How does a small protein hold on to a surface where greasy side chains lie among charged ones? It must cover the leucines, valines and phenylalanines without stranding nearby lysines and glutamates away from water. That is the problem posed by this largely helical site on the ribonuclease VapC from Candidatus Pacearchaeota. All structures and binding effects here are computed predictions, not experimental findings.

Target: MRAMIYIDANIFIYSVLDKGDKGKMCKKILTDVALQRLEGCTSPLTWDEVVYTLKKHAPIDEVISQSKEFLKFPNLNFLSTNEQVLNEANELWIKHGLKPRDAIHAATAILNNCKEIISDDSDFDKIRELKRIKIK

Starting binder: QDDDEYEEKREKLIEKIEEAAEKIADRINKSDDSDSVKQSFIYWKLIFAIARLAQKGTAKQLEAHLKIMEALLKALQ

Backbone model:
């Protein structure tokens, strides 16, 4: 059984909005999740970040449609964000000074035994329990 | 042995479908069309189709899908 890899929101956002190499790499990562080459996971917070950003750049009816499909993304495991996750996120924020949203992502990953996170955000490098996989 | 050859054929077809999806995405990204952002969601739809075919598709179904994608790619040039 392969360990899950946590997919940060910017991977989904870049796969839609970035027209260069970063967007291409994010599309490949998501295809690898869909084909089960990666055991990908994420959290409900990712939905919030993705929808919030995309509604600024696309017609609202398309964003609404895609937000529903995002929750059905093939072979992507949506992990719970509950009180235990928030308590861990609070500790990470206090200990490392992570932004609260990054702390929630990190806490979700750690409590679900994800040892890796794919992200463009170097703030995750502060966390010993997670190895950040750069997009490039 | 014959099962191994069939699965190898399926895997090669899945790779070709993936490559076609990447080329479709690239041509949409190069478009100056005002609908380019709307069309960018097409890649997610392609990923969803690829996932279904990889899980349950026969080689014949994969070949048919690849032909459709290649025709779409020609139409986008």
């Amino acid at each position: 059984m392969r360990a899950m890899i946590y997919i940060d929101a910017n991977i989904f956002i870049y796969s839609v909005l970035d027209k260069g190499d970063k967007g291409k790499m994010c599309k490949k990562i998501l295809t690898d999740v869909a084909l089960q080459r990666l055991e990908g996971c994420t959290s409900p917070l990712t939905w919030d970040e993705v929808v919030y950003t995309l509604k600024k750049h696309a017609p609202i009816d398309e964003v609404i449609s895609q937000s529903k499909e995002f929750l059905k993304f093939p072979n992507l495991n949506f992990l719970s964000t509950n009180e235990q996750v928030l308590n861990e996120a609070n500790e990470l924020w206090i200990k490392h000074g992570l932004k609260p949203r990054d702390a929630i992502h990190a806490a979700t990953a750690i409590l679900n035994n994800c040892k890796e996170i794919i992200s463009d955000d170097s703030d995750f490098d502060k966390i010993r329990e997670l190895k950040r996989i750069k997009i490039k | 042995q014959d099962d191994d050859e069939y699965e190898e054929k399926r895997e090669k077809l899945i790779e070709k479908i993936e490559e076609a999806a990447e080329k479709i995405a690239d041509r949409i990204n190069k478009s100056d069309d005002s609908d380019s952002v709307k069309q960018s969601f097409i890649y997610w739809k392609l990923i969803f189709a690829i996932a279904r075919l990889a899980q349950k598709g026969t080689a014949k179904q994969l070949e048919a899908h690849l032909k459709i994608m290649e025709a779409l790619l020609k139409a986008l040039q």

This 77-residue minibinder meets the target with two helices. Each trial edits the binder and is compared with the reference, the best design so far, initially the starting sequence.

Is it true that N29->Q would leave binding unaffected? Prediction: yes, essentially. In the binder's first helix, N29 rests against target K19. The longer glutamine instead hydrogen-bonds to target K27 and the V16 backbone, apparently an even trade. The reference stays.

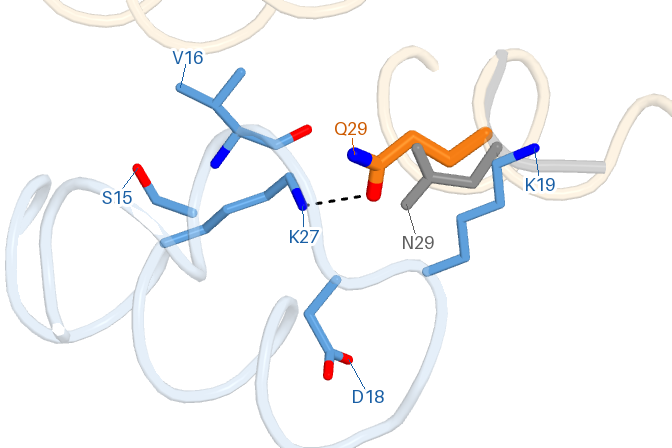
N29->Q near target V16, K19 and K27, with the old side chain gray, the new one orange and target residues blue. Throughout, dashed lines are the polar contacts of just the one model drawn; some don't hold up in repeat predictions, and the text doesn't count them.

D26->V: keep or toss? Prediction: either, as binding hardly moves. This first-helix aspartate forms a salt bridge with target K24, whereas valine simply leans on the lysine. Exposed salt bridges compete with water, which may make this one cheap to lose. D26 remains.

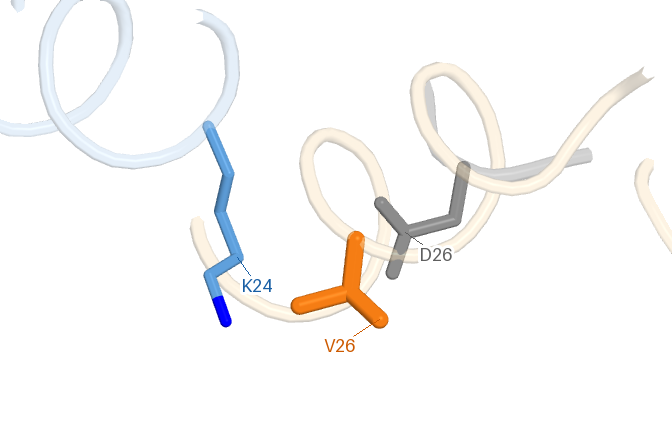
D26->V beside target K24.

Does Y43->E do anything to binding? Prediction: yes, it weakens it greatly. In the second helix, Y43 lies against target K27 and hydrogen-bonds to T31. Glutamate gains a salt bridge to K27 but loses that bond, and binder I47 loses touch with target L30 and T31. A charge seems a poor substitute for a ring that supports neighboring packing. The edit is dropped.

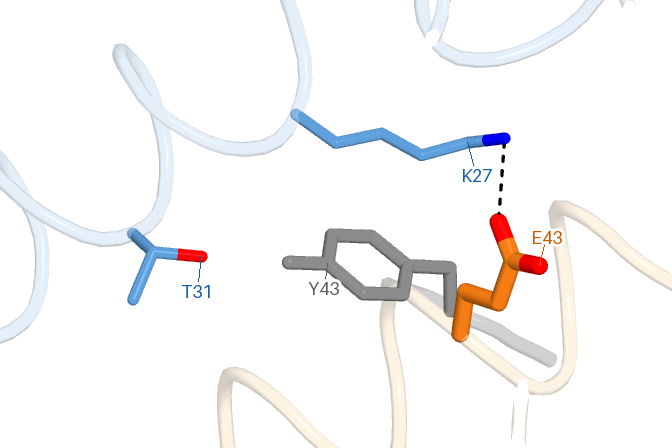
Y43->E with target K27 and T31.

Does V37->K gain or lose affinity? Prediction: neither. Early in the second helix, V37 touches target A58, while lysine reaches P59. Its hydrocarbon stem may supply comparable contact, and the reference stands.

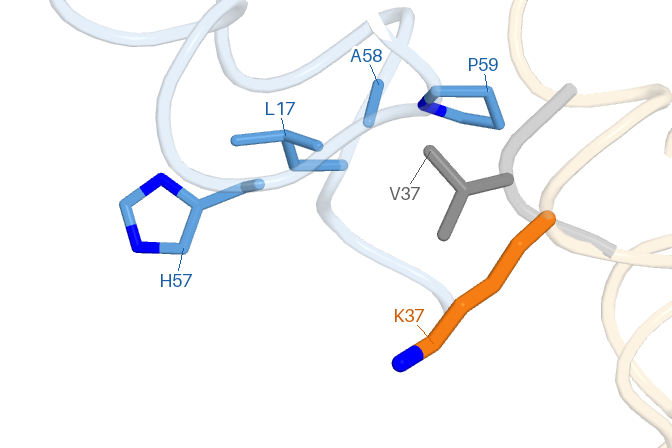
V37->K near target A58 and P59.

Would swapping the reference for a variant with N29->Q, S31->R and Y43->F improve our hit? Prediction: no, it is a lateral change. Q29 again bonds to target K27 and the V16 backbone. At the end of the first helix, S31 only grazes target K19, and arginine finds no lasting partner. F43 stays against K27 but has no hydroxyl for T31. None is carried forward.

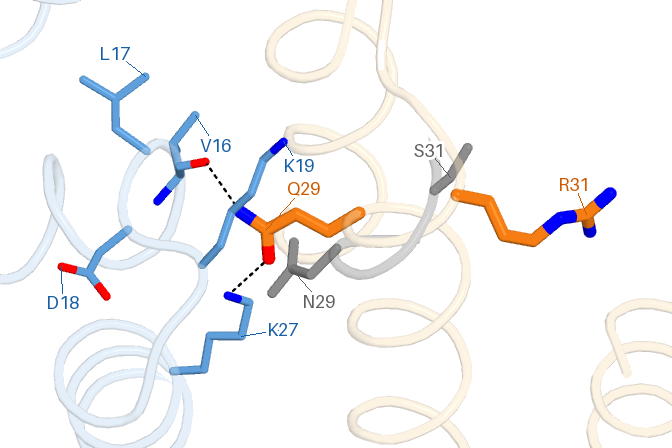
N29->Q and S31->R near target V16, K19 and K27.

Would V37->I leave binding untouched? Prediction: no, binding rises. Where valine meets target A58, isoleucine nestles against V16, L17 and H57. One extra carbon probably lets it cover this hydrophobic patch more fully. This variant becomes the reference.

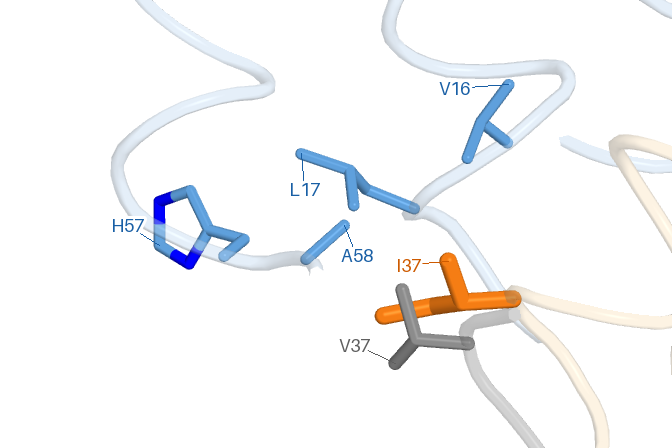
V37->I among target V16, L17, H57 and A58.

D32->G with A51->G: keep or toss? Prediction: keep, as binding improves. Binder D32, in a loop, only brushes target K19, and glycine makes no stable contact. In the second helix, G51 gives up most of alanine's contact with target A34 and P74, while binder Q55 gains a hydrogen bond to N75. The contacts do not clearly explain the gain, and neither edit can be credited alone. Both enter the reference.

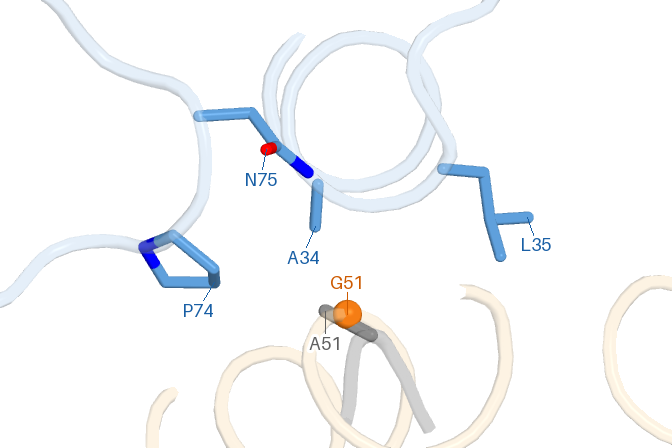
A51->G near target A34, P74 and N75.

Do K23->Q, F48->I and I50->A together do anything to binding? Prediction: yes, they strengthen it. Position 23, in the first helix, has no regular target partner before or after. In the second helix, I48 keeps phenylalanine's partners, target E69, F73 and P74, while A50 largely withdraws from L35. Elsewhere, binder E11 gains a salt bridge to target R37, though the Q55 bond disappears. Smaller side chains may let the helix settle better, but the contributions cannot be separated. All three join the reference.

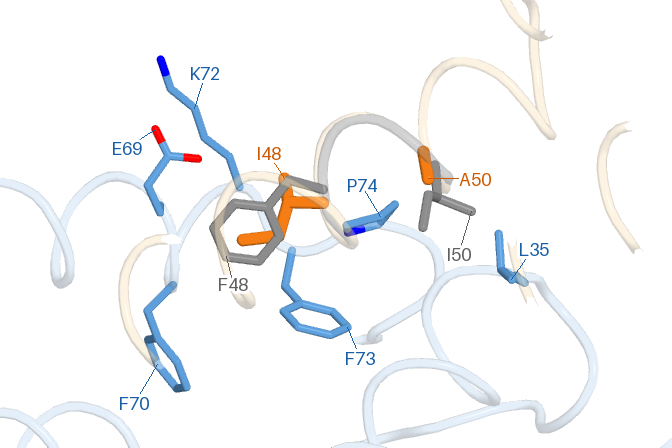
F48->I and I50->A with target L35, E69, F73 and P74.

Does N29->S gain or lose affinity against the reference? Prediction: neither. By now N29 hydrogen-bonds to target K27 and the backbones of D18 and G20, and touches K19 and K24. Serine retains only the K24 contact, so that network seems worth little more than the bonds to water it replaces. N29 stays.

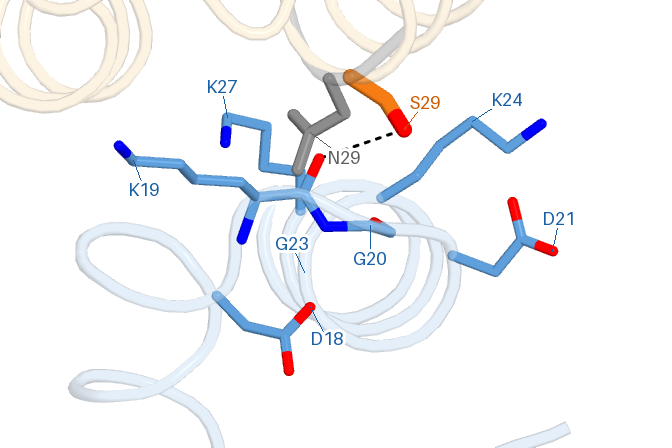
N29->S near target D18, K19, G20, K24 and K27.

Would adopting I14->L, I28->K and S40->V improve our hit? Prediction: no, it is a large setback. In the first helix, position 14 stays at the fringe of target R37, while K28 loses isoleucine's contact with K27. In the second, S40 hydrogen-bonds to target K27 and the S15 backbone. Valine sits against V16 and K27 but can make neither bond, and binder N29 also loses its bonds to the target backbone. Unsatisfied polar groups are a plausible cause, though no single edit can be blamed. All are discarded.

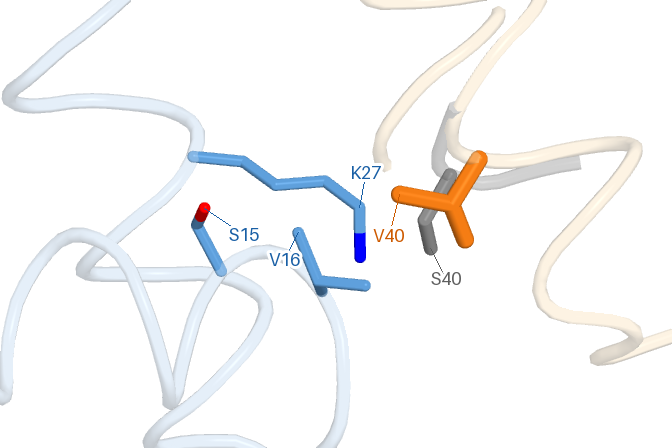
S40->V with target S15, V16 and K27.

Is it true that S40->Y alone would leave binding unaffected? Prediction: no, binding drops. Tyrosine stretches across target V16, L17, A58 and P59, but serine's hydrogen bonds vanish and binder I37 loses contact with V16. The ring probably crowds a spot suited to a small polar side chain. The reference keeps S40.

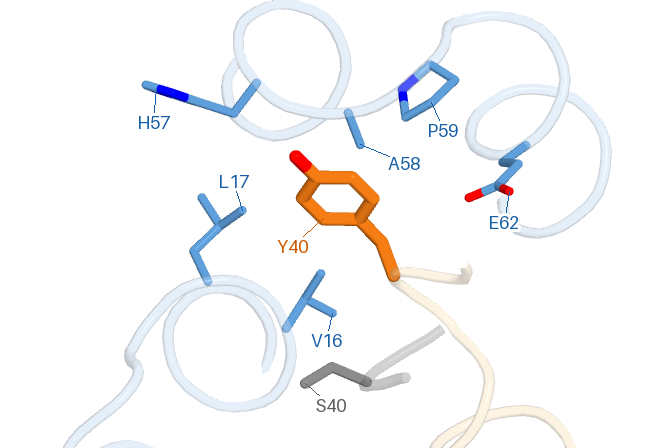
S40->Y, with the old binder laid onto the new pose, near target V16, L17, A58 and P59.

Y43->F by itself: keep or toss? Prediction: either, since binding is about the same. Phenylalanine preserves the contact with target K27 and forfeits the hydrogen bond to T31. Set beside the glutamate trial, this suggests that the ring matters more than its hydroxyl. Y43 remains.

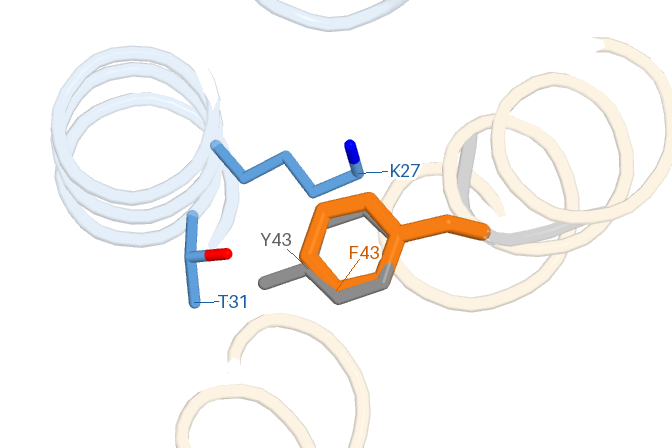
Y43->F beside target K27 and T31.

Does S31->A do anything to binding? Prediction: not really. Neither serine nor alanine at this helix end holds any lasting contact with the target, so there is little to gain or lose. The reference is unchanged.

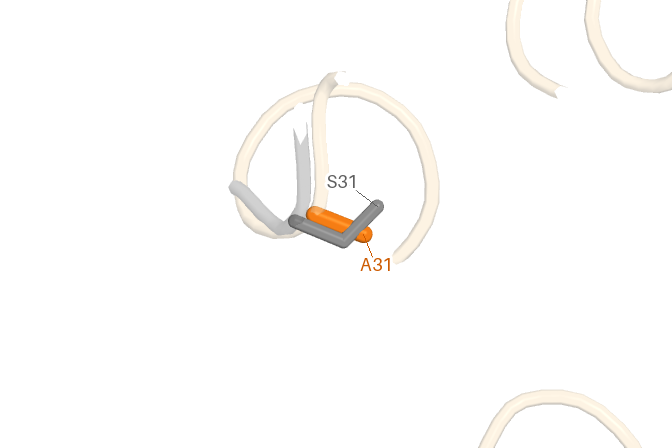
S31->A, with no target residue close enough to be drawn.

Does a variant with F41->W and K45->V gain or lose affinity? Prediction: it loses a great deal. In the second helix, F41 fits among target V16, L54, A58, E62 and Q66. Tryptophan adds a hydrogen bond to E62 but loses A58 and the bond from the binder's backbone to Q66. One turn along, K45 bonds to target S65 and lies against E69, whereas valine merely skims Q66. An oversized ring, the missing lysine or both could be responsible. Neither edit is kept.

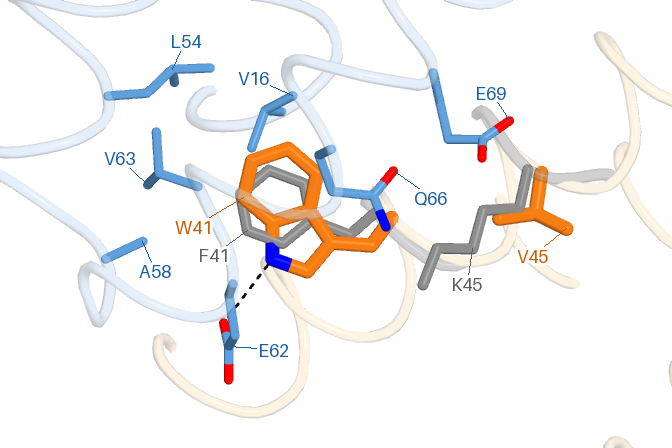
F41->W and K45->V among target V16, L54, A58, E62, Q66 and E69.

Would taking up E15->L and A54->R improve our hit? Prediction: no, it is a sideways step. Position 15, in the first helix, scarcely reaches target R37 with either side chain. In the second helix, R54 turns alanine's glancing contact with target L35 and Q36 into close packing and bonds to the L35 backbone. It also brings positive charge near R37, which may cancel the benefit. The reference holds.

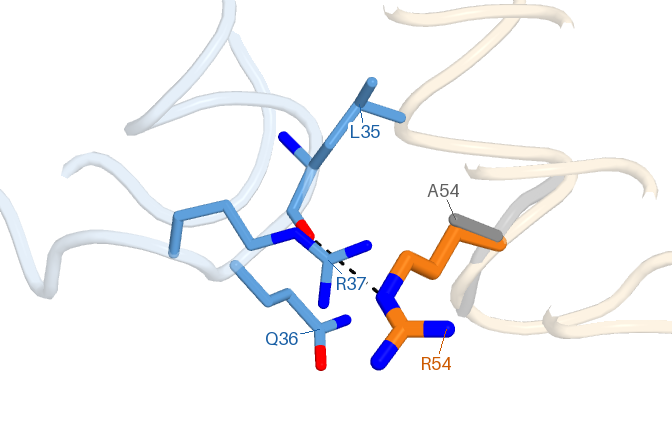
A54->R near target L35, Q36 and R37.

Would N29->S, Y43->F and R52->Q together leave binding unaffected? Prediction: yes, essentially. S29 makes its own bonds to the backbones of target K19 and G20, and F43 again keeps K27 while losing the T31 bond. In the second helix, R52 rests on target K72 and bonds to its backbone, while glutamine only brushes K72 and P74. These polar contacts appear replaceable or dispensable, and the edits are left behind.

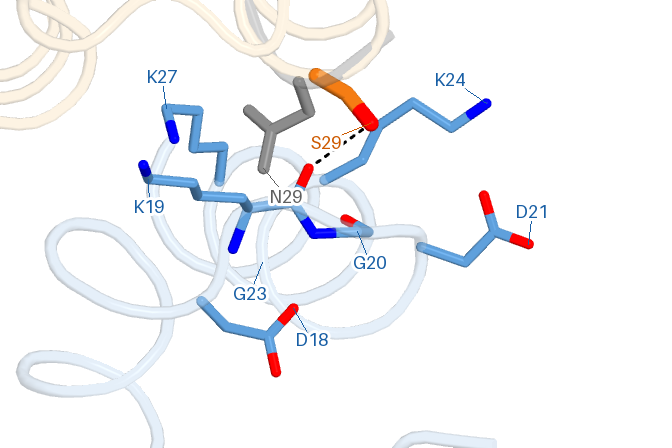
N29->S near target K19, G20 and K24.

The best design overall carries K23->Q, D32->G, V37->I, F48->I, I50->A and A51->G. It is predicted to bind far better than the start, with a confidently modelled interface.

Final binder: QDDDEYEEKREKLIEKIEEAAEQIADRINKSGDSDSIKQSFIYWKLIIAAGRLAQKGTAKQLEAHLKIMEALLKALQ

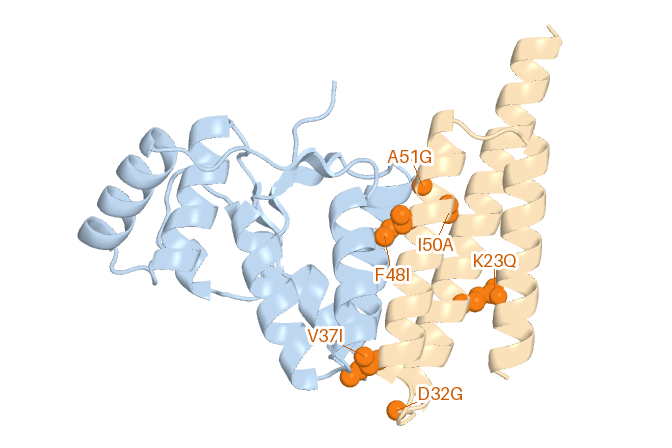
The final complex, target pale blue and binder pale orange, with side chains that differ from the start as orange spheres.

What, then, does this target want? The predictions favor a well-fitted hydrophobic face on the binder's second helix. I37 covers target V16 and L17, F41 sits by V16 and L54, and I47 and I48 share F73. W44, against target F12, V16 and F70, looks central too, although no trial edits it. Position 43 favors an aromatic ring against target K27, with the hydroxyl optional. Position 40 favors a small polar side chain able to reach the target's S15 backbone, and K45 is best retained alongside F41. Small residues at 50 and 51 suit the design, though they appear only in combined edits.

Binder positions 26, 29 and 31 tolerate the substitutions tried, and extra polar contacts do not reliably improve predicted binding. The models argue against glutamate at 43 and bulk at 40, and they counsel caution with valine at 40 or with enlarging F41 while removing K45.